Substitutions in a nanobody against a DUF3237 domain-containing protein from Oscillospiraceae

The target is a DUF3237 domain-containing protein, which may be one domain of a longer chain.

Target sequence: MTELIVTINVTTYDAYMFDSENSRVVMIPFSGVAEGNYFAGKTIADGIDTQITAGGSFTLSARYMLEGTDRSGEKCRLFIENNGTSLDNCVPKIYTDSKELAFLESARLTADVECVANGVVVRIYMHS

The binder is a nanobody, a single antibody domain that reaches its target mainly through three loops, CDR1, CDR2 and CDR3. Residues are numbered sequentially along each chain.

Starting nanobody: QVQLVESGGGLVQAGGSLRLSCAASGFTISTYYAWWYRQAPGKEREWVAAISRSGGRTWYADSVKGRFTISRDNAKNTVYLQMNSLKPEDTAVYYCNVKLYPINDDRYSYWGQGTQVTVSA

The starting design has no reliably modelled position on the target, so its contacts cannot be read residue by residue. Its CDR1 and CDR2 are rich in aromatic and polar residues, and its long CDR3 mixes aromatic, aliphatic and charged ones. Each mutant below is compared with the parent sequence, the best design up to that point. Structures and binding changes alike are computed, and no measurement has confirmed them.

The first mutant carries tyrosine 33 to methionine in CDR1 and arginine 107 to histidine in CDR3. The pair is disfavored by the calculation, and the parent sequence stays as it is. Neither version has a dependable modelled pose, so the contacts offer no explanation. The substitutions replace an aromatic, polar side chain with a flexible aliphatic one, and a firmly positive side chain with one that is only weakly basic.

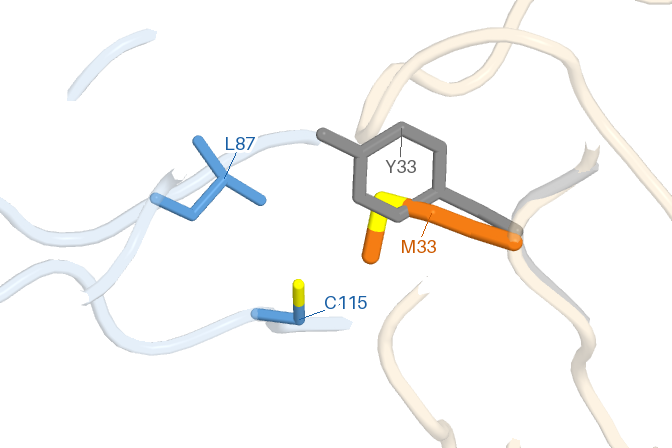
Tyrosine 33 to methionine, with the old side chain gray, the new one orange and target residues Leu87 and Cys115 blue; the old binder is laid onto the new pose. In every panel, a dashed line is a polar contact in that particular model; the text goes by what most predictions agree on, which may be fewer bonds.

Serine 52 to glycine in CDR2 is combined with proline 102 to methionine in CDR3. The calculation favors this mutant, and both substitutions enter the parent sequence. A confident pose now appears: binder Met102 lies against target Ala15, Val26 and Ile28, while Gly52 only grazes target Asp14. A flexible, nonpolar methionine plausibly suits that greasy patch, though the two substitutions are not separated.

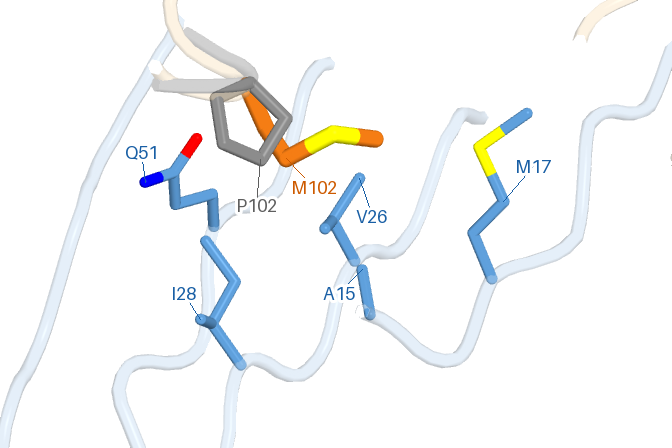
Proline 102 to methionine, near target residues Ala15, Met17, Val26, Ile28 and Gln51.

The next mutant has leucine 100 to tyrosine and aspartate 105 to serine, both in CDR3. It is disfavored by the calculation, so neither is kept. In the parent sequence, Leu100 rests on target Cys115 and Val116, and Asp105 lies near target Asp88, a residue of the same charge. The mutant's pose is uncertain. Tyrosine's bulk and polarity may suit the Leu100 site poorly, while removing the like charge at 105 brings no visible rescue.

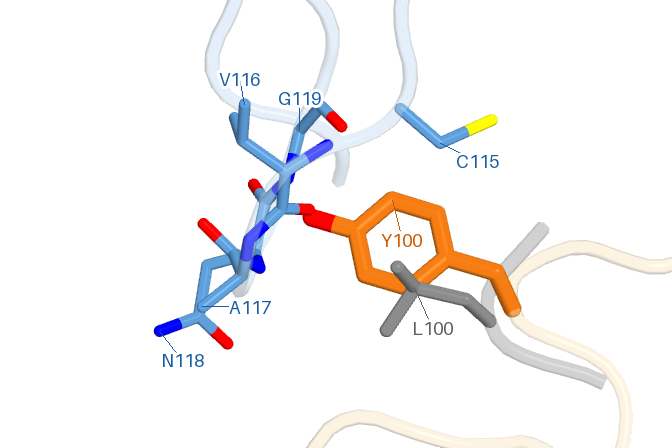
Leucine 100 to tyrosine, near target residues Cys115, Val116, Ala117, Asn118 and Gly119, with the mutant laid onto the earlier pose.

Arginine 57 to asparagine in CDR2 and arginine 107 to lysine in CDR3 come together. Predicted binding is worse, and the parent sequence is unchanged. There, Arg57 hydrogen-bonds to target Tyr16 and to the backbone of Asp14 and Ala15, and Arg107 forms a salt bridge with target Asp88. No such contacts can be assigned in the mutant. Asparagine is shorter and uncharged, which may cost the first site; lysine keeps the charge at the second, so its share of the loss is unclear.

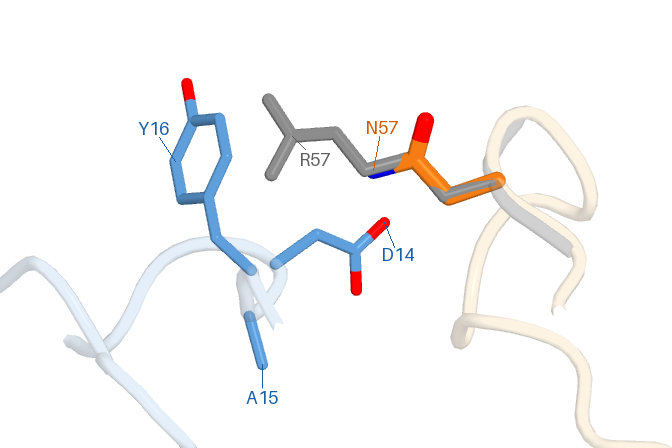
Arginine 57 to asparagine, near target residues Asp14, Ala15 and Tyr16, with the mutant laid onto the earlier pose.

Glycine 52 to proline in CDR2 joins aspartate 105 to asparagine in CDR3. This mutant is strongly disfavored by the calculation, and neither substitution is carried forward. Gly52 makes only a marginal contact with target Asp14, and Asp105 sits near the like-charged Asp88, so little direct contact is at stake. Proline's rigidity may disturb the CDR2 loop, but the contacts do not settle which substitution matters.

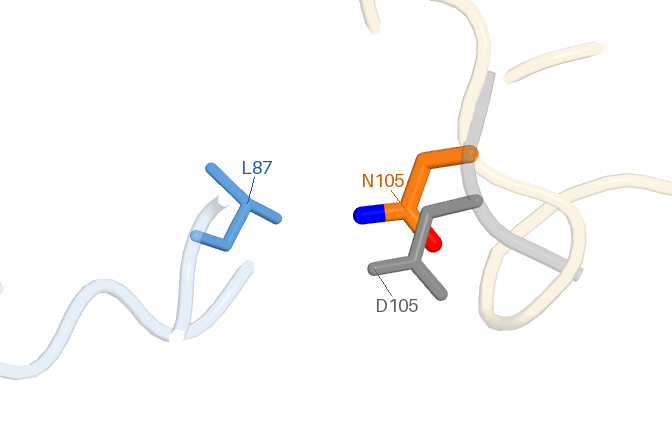
Aspartate 105 to asparagine, near target residue Leu87, with the mutant laid onto the earlier pose.

Serine 54 to tyrosine in CDR2 is paired with isoleucine 103 to phenylalanine in CDR3. The calculation disfavors the pair, and the parent sequence stands. In it, Ser54 hydrogen-bonds to target Asp14, and Ile103 nestles against target Phe58 and Leu87. Both substitutions add a bulky ring, and the mutant loses its well-defined pose. Size is a plausible problem at either site, with no way to apportion the loss.

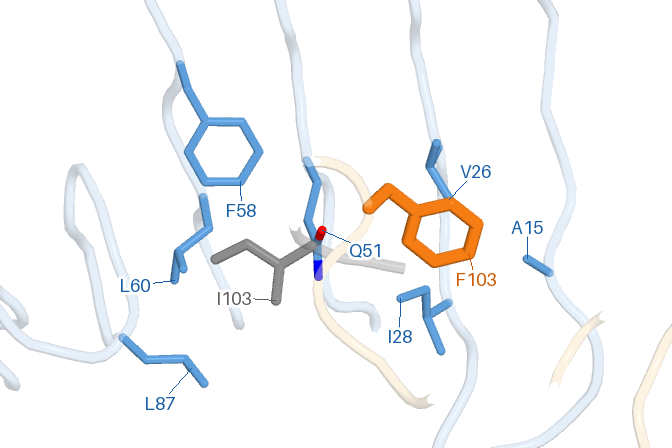
Isoleucine 103 to phenylalanine, near target residues Ala15, Val26, Ile28, Gln51, Phe58, Leu60 and Leu87.

Glycine 56 to arginine in CDR2 and asparagine 104 to glutamate in CDR3 form the next mutant. It is strongly favored by the calculation, and both substitutions join the parent sequence. Arg56 has no lasting target contact, but Glu104 comes within light reach of target Arg24, and binder Trp35 now lies against target Met17. The opposite charges of Glu104 and Arg24 may help, although so slight a contact hardly accounts for a large gain.

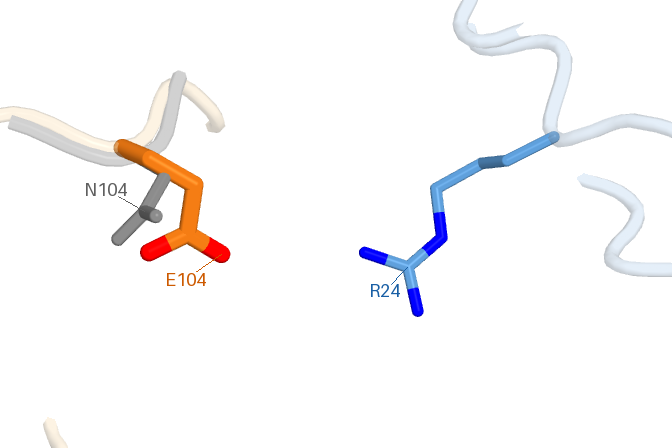
Asparagine 104 to glutamate, near target residue Arg24.

Tryptophan 59 to valine in CDR2 is combined with glutamate 104 to tryptophan in CDR3. Predicted binding falls sharply, and the parent sequence is retained. There, Trp59 covers target Ala15 and Met17, and Glu104 lightly touches Arg24. The mutant has no clear pose. Valine is much smaller than tryptophan and probably leaves part of that surface uncovered, while tryptophan at 104 gives up the negative charge facing Arg24.

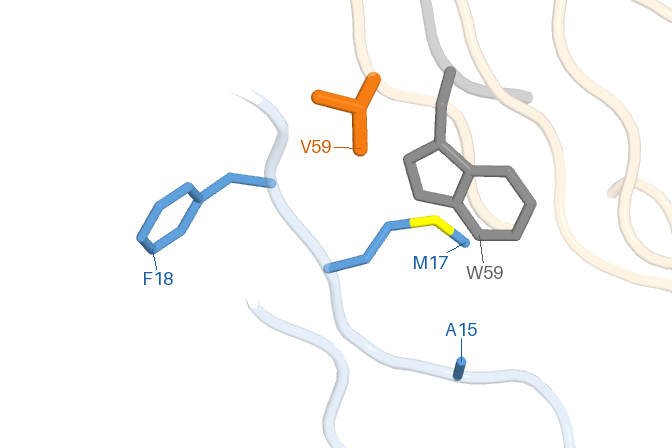
Tryptophan 59 to valine, near target residues Ala15, Met17 and Phe18.

Serine 109 to alanine, near the end of CDR3, stands alone. It is disfavored by the calculation and is not adopted. Neither side chain has a lasting contact with the target, so the interface does not explain the result. The loss of serine's hydroxyl might matter within the nanobody itself, but nothing in the contacts shows this.

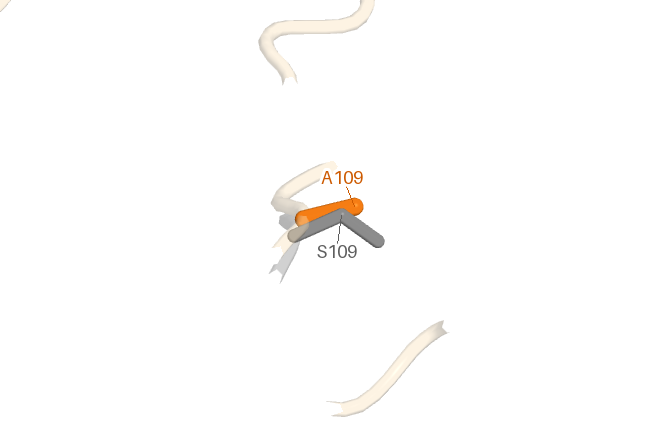
Serine 109 to alanine, with no target residue close enough to be drawn.

Isoleucine 103 to leucine and tyrosine 108 to phenylalanine both fall in CDR3. The calculation strongly disfavors the double mutant, and the parent sequence remains. Ile103 packs against target Phe58 and Leu87, and Tyr108 against Leu87 and Cys115. These are conservative changes: leucine keeps the size but alters the branching, and phenylalanine loses only a hydroxyl. With the pose no longer certain, the contacts do not show which change is costly.

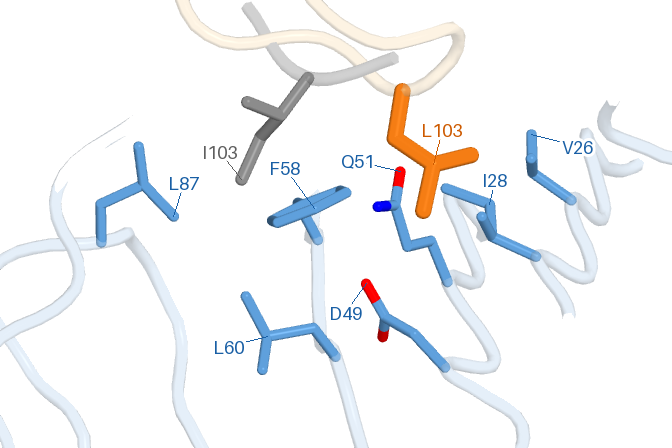
Isoleucine 103 to leucine, near target residues Val26, Ile28, Asp49, Gln51, Phe58, Leu60 and Leu87, with the mutant laid onto the earlier pose.

Methionine 102 to proline and glutamate 104 to asparagine return two CDR3 positions to their starting residues. The result is a large predicted loss, and neither reversal is kept. Met102 touches target Ala15 and Val26, and its backbone hydrogen-bonds to Gln51. Pro102 still meets Val26 and Ile28 but loses Ala15 and the hydrogen bond, in keeping with proline's reduced capacity for backbone hydrogen bonding. Asn104 trades its light touch on Arg24 for one on Phe58.

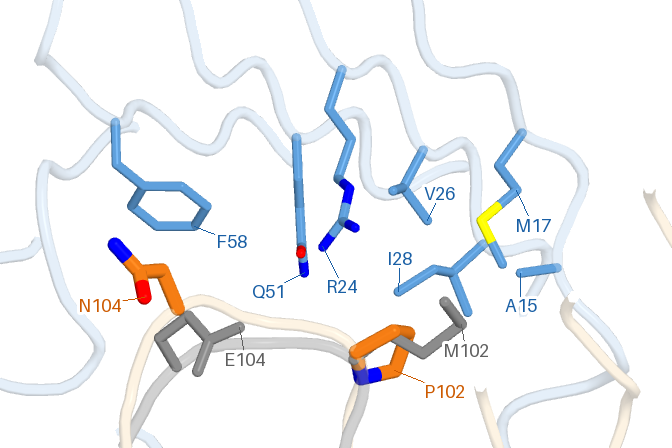
Methionine 102 to proline and glutamate 104 to asparagine, near target residues Ala15, Met17, Arg24, Val26, Ile28, Gln51 and Phe58.

Tyrosine 101 to glycine, in CDR3, is tested by itself. It is strongly disfavored by the calculation, and Tyr101 stays. This tyrosine packs against target Thr12, Ile28, Cys115 and Val120 and hydrogen-bonds to Asp49. Glycine has no side chain to do either job, which probably explains the loss, and the mutant has no settled pose.

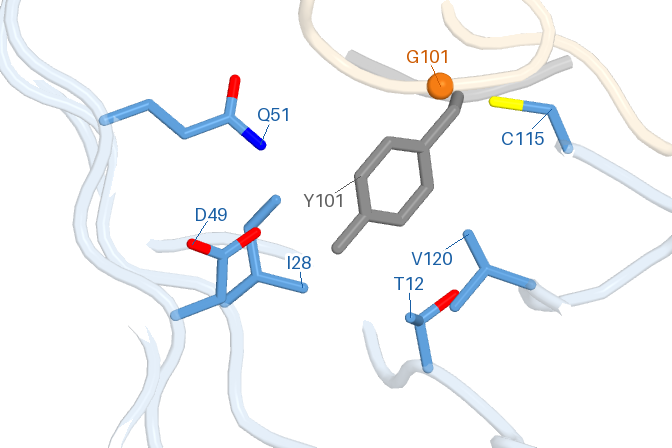
Tyrosine 101 to glycine, near target residues Thr12, Ile28, Asp49, Gln51, Cys115 and Val120.

Lysine 99 to glutamine, at the start of CDR3, is also a single substitution. The calculation favors it, and Gln99 enters the parent sequence. Neither residue holds a lasting target contact. The change removes a positive charge while keeping a polar side chain, but the contacts do not say why this helps.

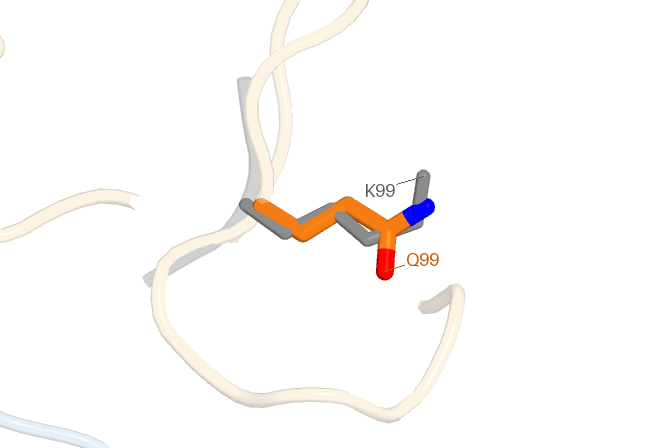
Lysine 99 to glutamine, with no target residue close enough to be drawn.

Methionine 102 to phenylalanine and isoleucine 103 to threonine are neighboring changes in CDR3. Together they are strongly disfavored by the calculation, and the parent sequence is unchanged. Phe102 keeps Ala15, Val26 and Ile28 and adds Met17; Thr103 keeps Phe58 and Leu87 and hydrogen-bonds to Gln51. Elsewhere, however, Tyr33 leaves Ala15, Trp35 leaves Met17, and the backbone of Ser54 loses its hydrogen bond to Asp14. The bulkier ring at 102 may displace these neighbors.

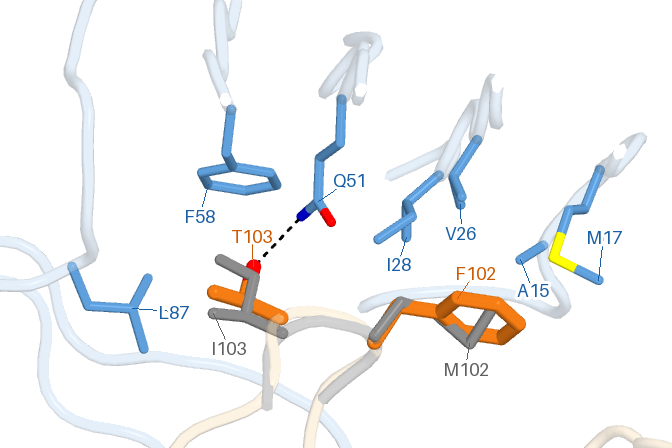
Methionine 102 to phenylalanine and isoleucine 103 to threonine, near target residues Ala15, Met17, Val26, Ile28, Gln51, Phe58 and Leu87.

Tyrosine 33 to aspartate, in CDR1, is made alone. It is strongly disfavored by the calculation, and Tyr33 is kept. Tyr33 packs on target Ala15 and hydrogen-bonds to that residue's backbone. Aspartate is small and charged, a likely poor substitute for a ring against alanine, and the pose becomes unreliable.

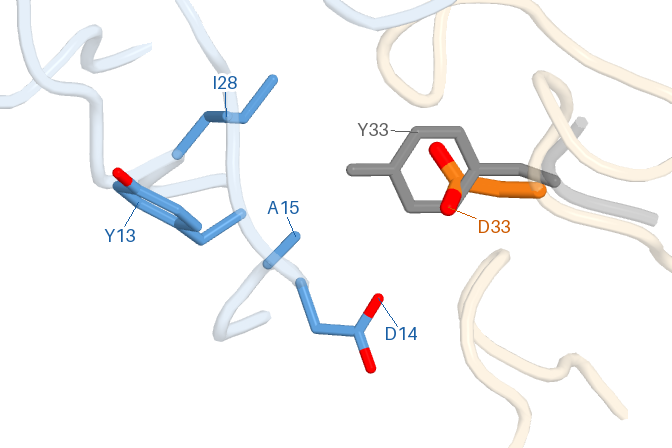
Tyrosine 33 to aspartate, near target residues Tyr13, Asp14, Ala15 and Ile28.

Arginine 57 to lysine in CDR2 accompanies tyrosine 101 to threonine in CDR3. Predicted binding drops steeply, and neither change is retained. Arg57 packs on and hydrogen-bonds to target Tyr16, while Tyr101 holds the contacts described above. Threonine keeps a hydroxyl but lacks the ring, which fits the earlier loss with glycine. The effect of lysine at 57 cannot be separated.

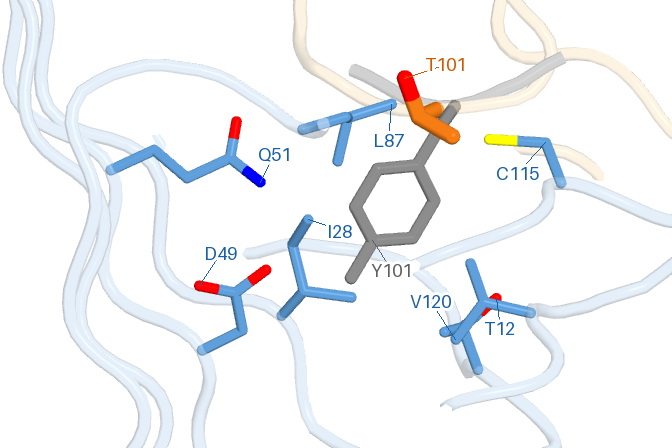
Tyrosine 101 to threonine, near target residues Thr12, Ile28, Asp49, Gln51, Leu87, Cys115 and Val120.

Tyrosine 33 to aspartate reappears with methionine 102 to proline. The calculation strongly disfavors the combination, and the parent sequence stands. Tyr33 and Met102 both touch target Ala15 in the parent, and Met102 also covers Val26 and Ile28. The mutant shows no dependable contacts. Aspartate at 33 is already costly alone, so the added effect of proline is not isolated.

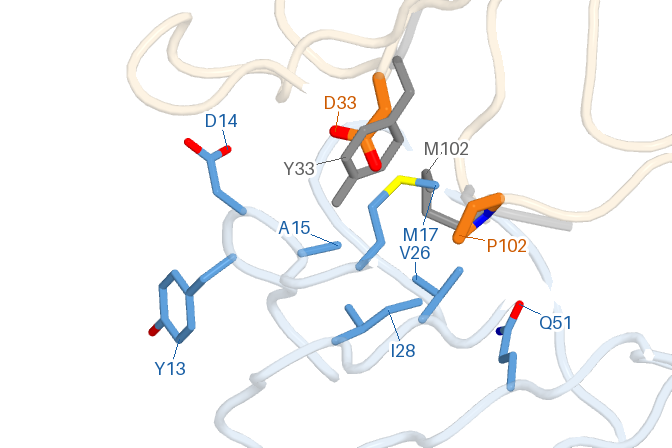
Methionine 102 to proline and tyrosine 33 to aspartate, near target residues Tyr13, Asp14, Ala15, Met17, Val26, Ile28 and Gln51.

The best design overall is therefore the parent sequence carrying Gly52, Arg56, Gln99, Met102 and Glu104. It is predicted to bind far better than the starting nanobody, and its modelled interface is confident.

Final nanobody: QVQLVESGGGLVQAGGSLRLSCAASGFTISTYYAWWYRQAPGKEREWVAAIGRSGRRTWYADSVKGRFTISRDNAKNTVYLQMNSLKPEDTAVYYCNVQLYMIEDDRYSYWGQGTQVTVSA

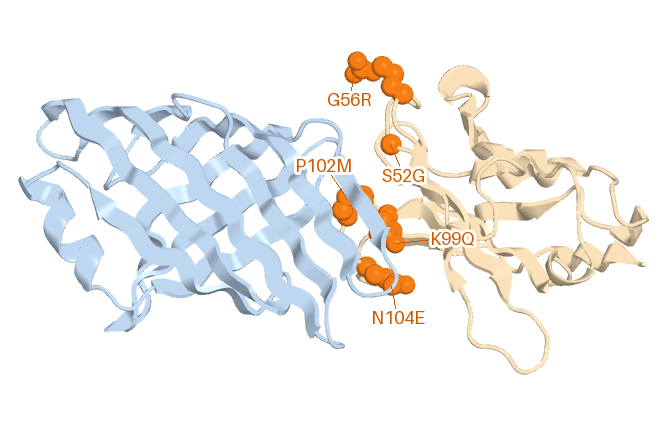
The whole final complex, with the target pale blue, the binder pale orange and the side chains that differ from the start shown as orange spheres.

The predictions favor a binder that covers the target's nonpolar surface with well-fitted CDR3 side chains and frames it with polar contacts. The clearest requirement is an aromatic residue with a hydroxyl at 101, since both glycine and threonine accompany large losses there. Tyrosine at 33 is similarly supported, with aspartate costly on its own. At 102, methionine is favored over proline and phenylalanine, and at 103 isoleucine outlasts phenylalanine, leucine and threonine, though always in combined mutants. Leucine at 100 and tryptophan at 59 also appear to suit nonpolar contacts, with the same reservation.

Around this core, arginine at 57 serves target Tyr16, arginine at 107 pairs with Asp88, and a small serine at 54 reaches Asp14. Glutamate at 104 faces Arg24 and belongs to the strongly favored pair. Aspartate at 105 sits near like-charged Asp88, yet neither mutant that neutralizes it is favored. The predictions advise against a charge at 33, loss of the ring at 101 and, more tentatively, proline at 52 or 102 and added bulk at 54 or 103. Positions 99 and 109 are a reminder that residues without lasting target contacts can still shift the predicted result.